# Shaping a nanobody against chloroplast initiation factor IF-1

The surface this nanobody covers is a patch of β-strands and adjoining loops, where hydrophobic side chains lie among charged and polar ones. It belongs to chloroplastic translation initiation factor IF-1 from Cupressales.

Target sequence: MSTKKNFVTVEGVVTIAYPNGMFLVHLDNDIDVLTVVSGKIRYRTIRVVPGDRVTVELPLYDLSKGRIIYRHPVKRNDDDDFISATDQY

Starting nanobody: QVQLQESGGGLVQPGGSLRLSCAASGFTLGDYTMSWVRQAPGEGREWVSSILAKTGNIYYADSVKGRFTIARDNVKNTLYLLMDSLKSDDTAVYYCARHDTRAGETSWGQGTQVTVSS

Here is the predicted structure of the unmutated complex.
Amino acid sequence: MSTKKNFVTVEGVVTIAYPNGMFLVHLDNDIDVLTVVSGKIRYRTIRVVPGDRVTVELPLYDLSKGRIIYRHPVKRNDDDDFISATDQY
Amino acid sequence: QVQLQESGGGLVQPGGSLRLSCAASGFTLGDYTMSWVRQAPGEGREWVSSILAKTGNIYYADSVKGRFTIARDNVKNTLYLLMDSLKSDDTAVYYCARHDTRAGETSWGQGTQVTVSS
Repeated sequence: MSTKKNFVTVEGVVTIAYPNGMFLVHLDNDIDVLTVVSGKIRYRTIRVVPGDRVTVELPLYDLSKGRIIYRHPVKRNDDDDFISATDQY
Repeated sequence: QVQLQESGGGLVQPGGSLRLSCAASGFTLGDYTMSWVRQAPGEGREWVSSILAKTGNIYYADSVKGRFTIARDNVKNTLYLLMDSLKSDDTAVYYCARHDTRAGETSWGQGTQVTVSS
């Protein structure tokens, strides 16, 4: 008996966004998985795009289907030294 | 043309051992995440064990951990489930599954019956 016996979670990066609302995610364990966003992400109007780091929930009896349950904050710009005054002005 | 054929089931006494085999054809076994899933009469399917594509990371359900061992033989293209210390609760039809995680699809074998008599 496990508190998570039906699911496992793995982090990854979104690689493809499909028109039907599905996303291909490259997981940190080097596996590509087709996913949908969870209702919570959709309800909170969180947009998921290629390049986003996400947490994927996988059902243990069907590891071929995943669900994005969290989009990690991304602190990225084109350059890390972007302290450009142009952005503020 | 993807086929999975389970074998090795049977009747065994509590405390006994069995080795299940899943012969795969139509694909290379090591390229896919593979699972064993079981179903007892009148119950839903219960995940038993998985081995992931590429990395080969292995996972077990708590109910079988320490008693069951998943293994794959890429030369014979065969997945195994070695079951030790069998209990009556292990009685079920055992299915081999191939997960095509890019396509979001799972292929199943026809199952092999394991019966642990009390």

Binding has not been measured, and every structure and outcome here is a computed prediction. Residues are numbered sequentially along each chain, not by an antibody scheme. Each design alters the parent sequence, meaning the best nanobody so far. Residues belong to the nanobody unless identified as the target's.

## 1. What does valine in place of Gly104 do?

Gly104, in the CDR3 loop, grazes target Leu34, Ser64 and Lys65. The substitution is predicted to be very damaging, and the parent sequence stays. No reliable binding position emerges. A side chain that branches next to the backbone may fit this spot poorly.

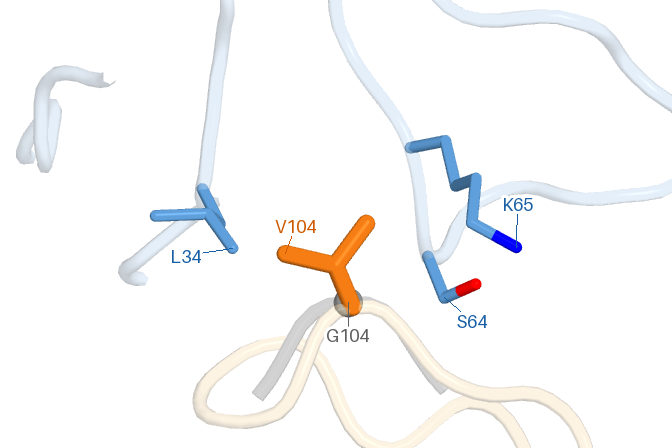
Valine in place of Gly104, overlaid on the parent's pose, with the old side chain gray, the new one orange and target Leu34, Ser64 and Lys65 blue. Only one of the repeated predictions is pictured each time, with dashes for its possible hydrogen bonds; the text counts only contacts that most of the models share.

## 2. What about valine in place of Thr101, glutamine in place of Arg102 and lysine in place of Gly104?

In CDR3, Thr101 hydrogen-bonds to the backbone of target Asp32 and Leu34 and rests against target Val33. Arg102 lies on target Leu24 and forms a salt bridge with target Asp32, while Gly104 makes only its glancing contacts. This design is far inferior by the score and is dropped. Its placement is uncertain, and no single substitution can be blamed.

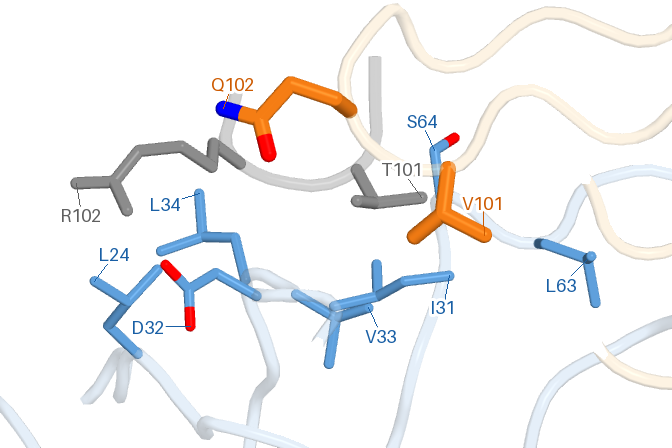
Valine in place of Thr101 and glutamine in place of Arg102, near target Leu24, Asp32, Val33 and Leu34.

## 3. How does tyrosine in place of Asp100 fare?

Asp100 of CDR3 only brushes target Ser64. The modelled interaction gets much weaker, so aspartate stays. The nanobody has no dependable pose, a result that so faint a contact does not explain. Aspartate may help shape the loop.

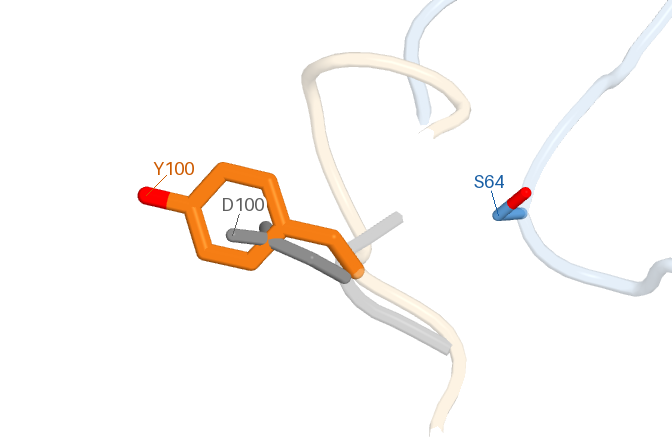
Tyrosine in place of Asp100, overlaid on the parent's pose beside target Ser64.

## 4. What happens with proline in place of His99?

His99 of CDR3 sits against target Asp62 and Leu63. Proline is predicted to be very harmful and is not kept. The complex becomes ill defined, perhaps because proline both removes the histidine ring and constrains the backbone at the base of the loop.

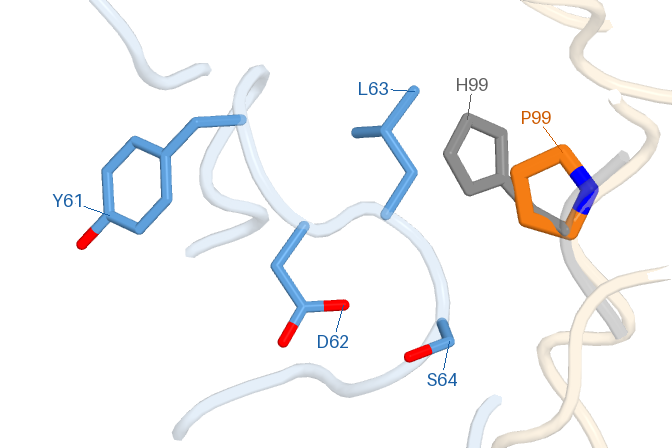
Proline in place of His99, with target Tyr61, Asp62, Leu63 and Ser64.

## 5. What comes of phenylalanine in place of Leu52?

Leu52, in CDR2, leans on target Ile31. The modelled interaction gets much stronger, and this design becomes the parent sequence. Phe52 keeps that contact and also reaches target Leu63. The larger ring probably fills the space between two hydrophobic side chains, one on a strand and one on a loop.

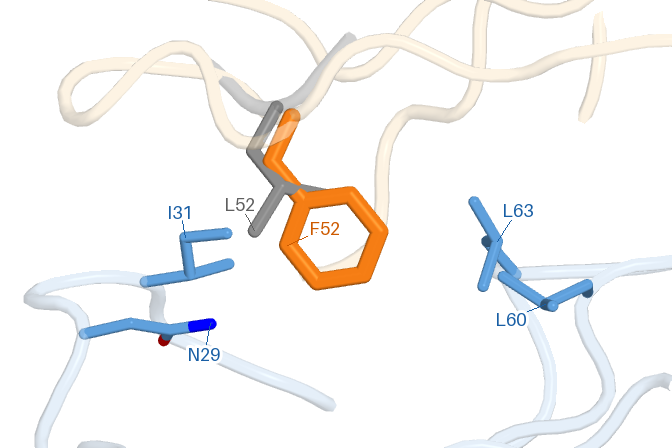
Phenylalanine in place of Leu52, with target Asn29, Ile31, Leu60 and Leu63.

## 6. What is the effect of proline in place of Thr101?

Thr101 touches target Val33, hydrogen-bonds to the backbone of target Asp32 and pairs its own backbone with that of target Leu34. By the score, proline is far inferior, so threonine remains. No trustworthy arrangement is found. Proline lacks an amide hydrogen and restricts the chain, which likely spoils pairing with the target strand.

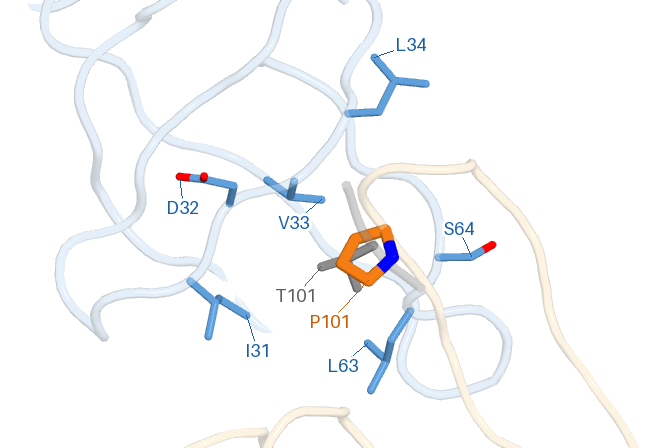
Proline in place of Thr101, beside target Ile31, Asp32, Val33 and Leu34.

## 7. How do phenylalanine in place of Tyr32, valine in place of Thr101 and glutamine in place of Glu105 combine?

Tyr32 of CDR1 has no lasting target contact. In CDR3, Thr101 runs along target Asp32 to Leu34, and Glu105 skims target Ser64. The combination is predicted to be very damaging and is discarded. Its pose is unresolved. Both designs containing Val101 fare badly, but neither tests it alone.

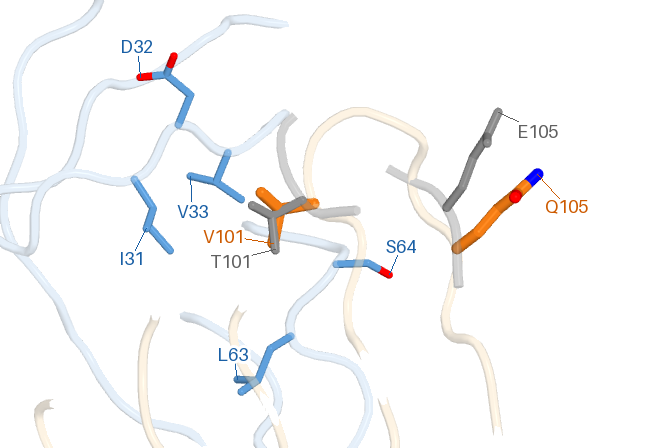
Valine in place of Thr101 and glutamine in place of Glu105, near target Asp32, Val33 and Ser64.

## 8. What does phenylalanine in place of Arg102 change?

Arg102 contacts target Leu24 and holds target Asp32 through packing, a salt bridge and a backbone hydrogen bond. The modelled interaction gets weaker, and the parent sequence stands. Phe102 preserves the packing and backbone bond, and framework Trp47 gains a hydrogen bond to the backbone of target Leu60. The salt bridge is gone, and the ring apparently does not make up for it in this background.

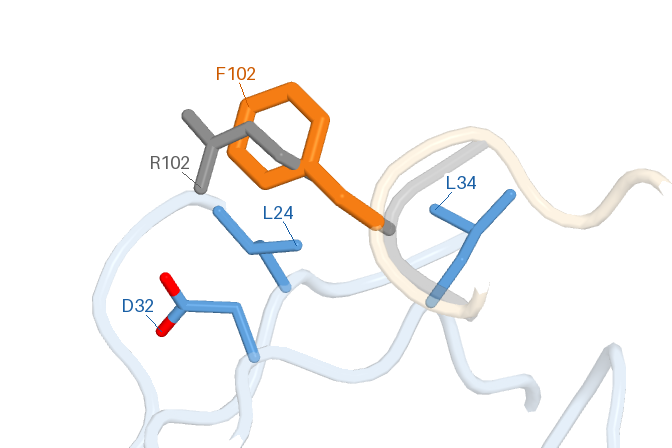
Phenylalanine in place of Arg102, with target Leu24, Asp32 and Leu34.

## 9. What follows from leucine in place of Ser35, leucine in place of Phe52 and tryptophan in place of Gly104?

Ser35 of CDR1 lightly touches target Leu60 and Leu63, Phe52 spans target Ile31 and Leu63, and Gly104 grazes target Leu34 and Ser64. Predicted to be very harmful, the set is left behind. The nanobody cannot be placed with confidence. Undoing Phe52 plausibly contributes, though the added bulk elsewhere may matter too.

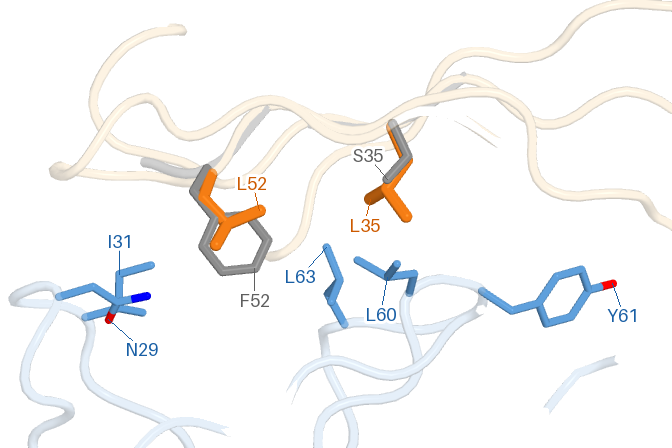
Leucine in place of both Phe52 and Ser35, overlaid on the parent's pose near target Ile31, Leu60 and Leu63.

## 10. What about phenylalanine in place of Tyr59, glycine in place of His99 and leucine in place of Glu105?

Tyr59 of CDR2 covers target Val8 and Leu60, His99 meets target Leu63, and Glu105 just reaches target Ser64. The design is far inferior by the score and goes no further. No clear binding mode appears. Losing His99 is a suspect, as in design 4, but the effects cannot be separated.

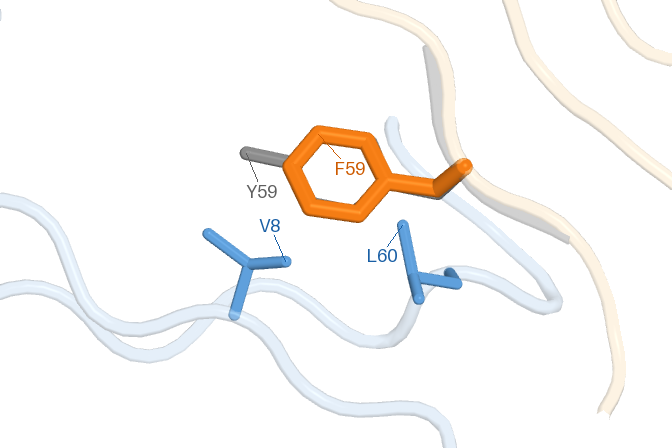
Phenylalanine in place of Tyr59, overlaid on the parent's pose with target Val8 and Leu60.

## 11. How does arginine in place of Gly104 fare?

Gly104 has only marginal contact with target Leu34 and Ser64. Arginine is predicted to be advantageous and joins Phe52 in the parent sequence. It lies against target Met22, Leu34 and Lys65, hydrogen-bonds to the backbone of target Leu34 and Gly66, and bonds through its own backbone to target Lys65. His99 gains contact with target Ser64, while Arg102 loses its backbone bond to target Asp32. Unlike valine, arginine has a slender stem that probably carries its hydrogen-bond donors out to the target backbone.

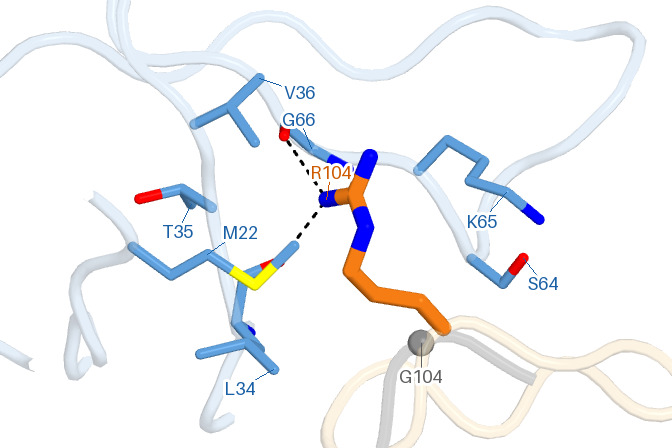
Arginine in place of Gly104, with target Met22, Leu34, Lys65 and Gly66.

## 12. What happens with leucine in place of Phe52, asparagine in place of Thr55 and glycine in place of Arg104?

Phe52 now nestles among target Val8, Ile31, Leu58 and Leu63. Thr55 of CDR2 rests on target Asn29, and Arg104 engages target Met22, Leu34, Lys65 and Gly66. The modelled interaction gets much weaker, so none of these substitutions is kept. Leu52 and Asn55 scarcely reach target Asn29, and Gly104 only skims target Leu34 and Ser64, although Trp47 picks up target Asn6. Reversing two earlier gains likely explains the drop, leaving the effect of Asn55 unknown.

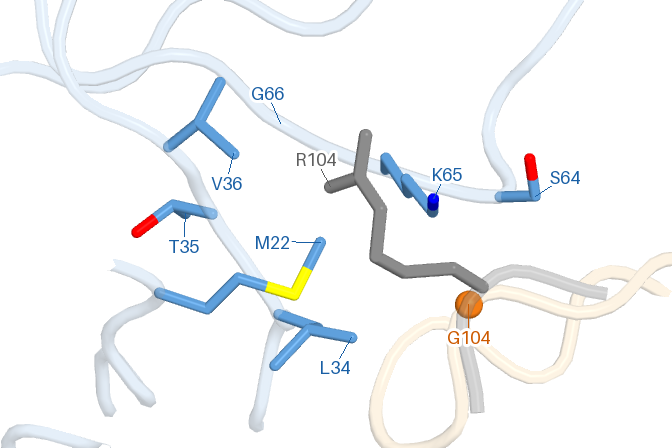
Glycine in place of Arg104, with target Met22, Leu34, Ser64, Lys65 and Gly66.

## 13. What does histidine in place of Phe52 do?

Phe52 contacts the cluster of target Val8, Ile31, Leu58 and Leu63. Histidine is predicted to be very damaging, and phenylalanine stays. No convincing pose results. A smaller, more polar ring presumably suits these hydrophobic neighbors poorly, even though it is aromatic.

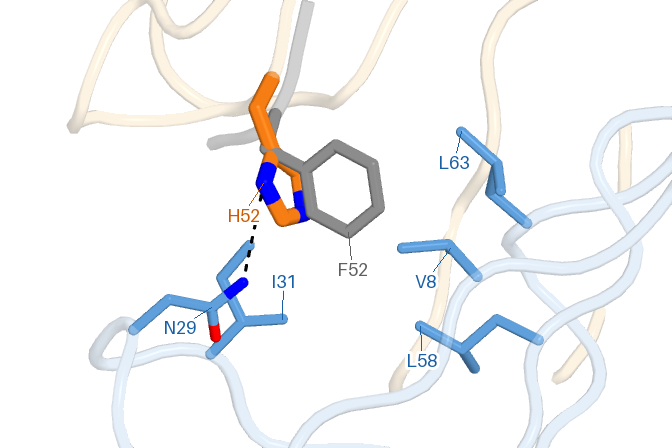
Histidine in place of Phe52, with target Val8, Ile31, Leu58 and Leu63.

## 14. What is the effect of methionine in place of Ala53?

Ala53 of CDR2 sets its methyl group against target Ile31. This design is inferior by the score, so alanine is retained. Met53 finds no stable target contact, while Lys54 now touches target Ile31 and hydrogen-bonds to the backbone of target Asp30. There may be room here for only a small side chain.

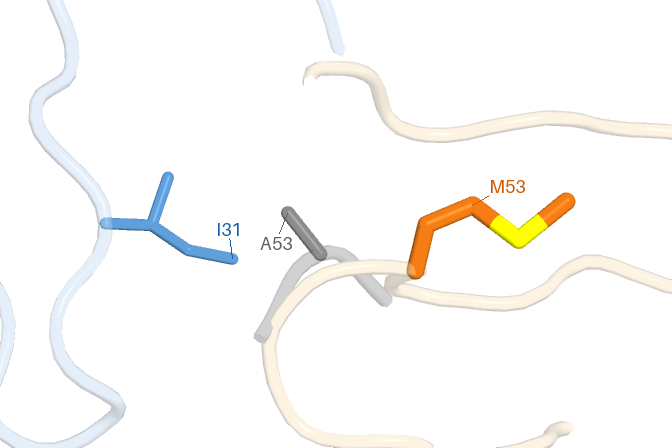
Methionine in place of Ala53, beside target Ile31.

## 15. What comes of asparagine in place of Arg104?

Arg104 lies along target Met22, Leu34 and Lys65 and bonds to the target backbone at Leu34 and Gly66. Asparagine is predicted to be very harmful and is not adopted. It touches target Leu34 and Ser64 without those bonds, probably because it is too short. Thr101 gains contact with target Leu63, but Ala53 leaves target Ile31, His99 leaves target Ser64, and Thr106 loses its hydrogen bond to target Asp62.

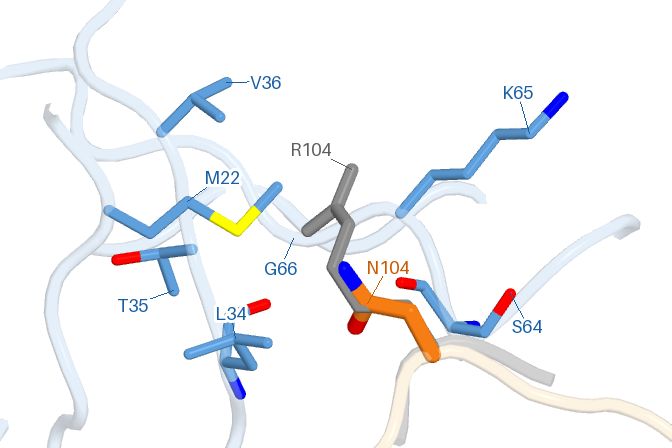
Asparagine in place of Arg104, with target Met22, Leu34, Ser64, Lys65 and Gly66.

## 16. How do serine in place of Thr33, methionine in place of Thr101 and alanine in place of Arg102 combine?

Thr33 of CDR1 rests on target Leu63, Thr101 follows target Asp32 to Leu34, and Arg102 forms its salt bridge with target Asp32. Together the substitutions are predicted to be helpful, and all are carried forward.

Met101 reaches target Ile31, Val33, Leu58 and Leu63 and keeps the backbone bond with target Leu34. Ala102 gives up the salt bridge but pairs with the backbone of target Asp32, while Ser33 only brushes target Ile31 and Leu63. Trp47 and Ser50 gain hydrogen bonds to the backbone of target Leu60, and Trp47 also meets target Asn6. Arg104 loses target Met22 and its bond to target Lys65. Broader hydrophobic packing may outweigh the losses, though no substitution can be credited alone.

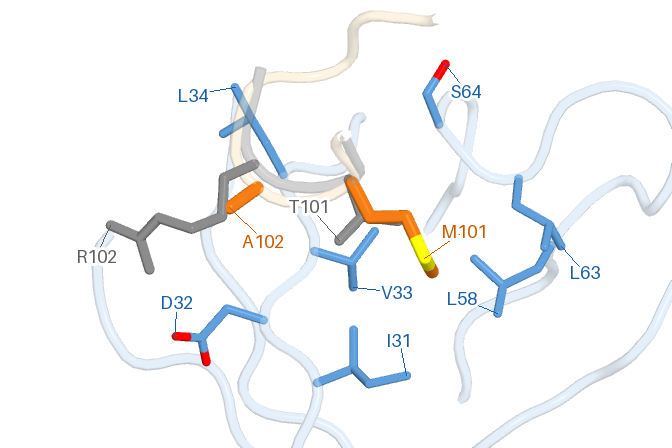
Methionine in place of Thr101 and alanine in place of Arg102, with target Ile31, Asp32, Val33, Leu34, Leu58 and Leu63.

## Which design is best overall?

Design 16 is the best, and far superior to the start by the score. It carries Ser33, Phe52, Met101, Ala102 and Arg104, and its interface is predicted with confidence.

Final nanobody: QVQLQESGGGLVQPGGSLRLSCAASGFTLGDYSMSWVRQAPGEGREWVSSIFAKTGNIYYADSVKGRFTIARDNVKNTLYLLMDSLKSDDTAVYYCARHDMAARETSWGQGTQVTVSS

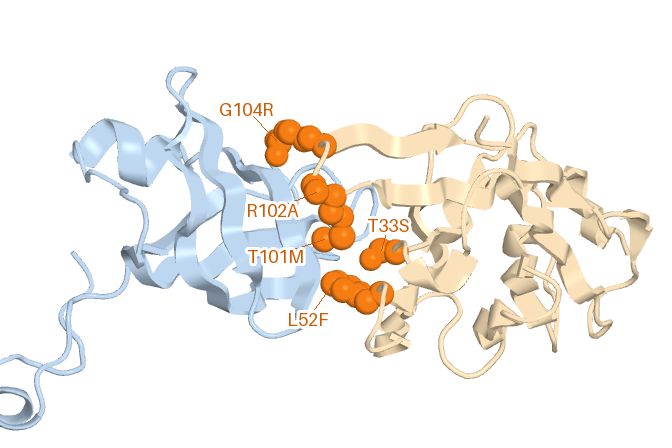
The whole final complex, with the target pale blue, the nanobody pale orange and side chains that differ from the start as orange spheres.

## What does this target want from a binder?

The predictions favor large hydrophobic side chains over target Val8, Ile31, Val33, Leu58 and Leu63. Phe52 is the clearest case, outdoing leucine and histidine, and Met101 shares the patch. Trp47 and Tyr59 add aromatic cover around target Leu60.

They also favor hydrogen bonds to the target's backbone. Positions 101 and 102 pair with target Leu34 and Asp32, and the long Arg104 reaches target Leu34 and Gly66 despite the like charge of target Lys65 nearby. The salt bridge from position 102 appears dispensable alongside Ser33 and Met101. His99 and Thr106 hold the target loop from Asp62 to Ser64.

The predictions disfavor proline at 99 or 101, methionine at 53, tyrosine at 100, phenylalanine at 102, and valine or asparagine at 104. As Asp100 suggests, a residue with little target contact is not necessarily free to change.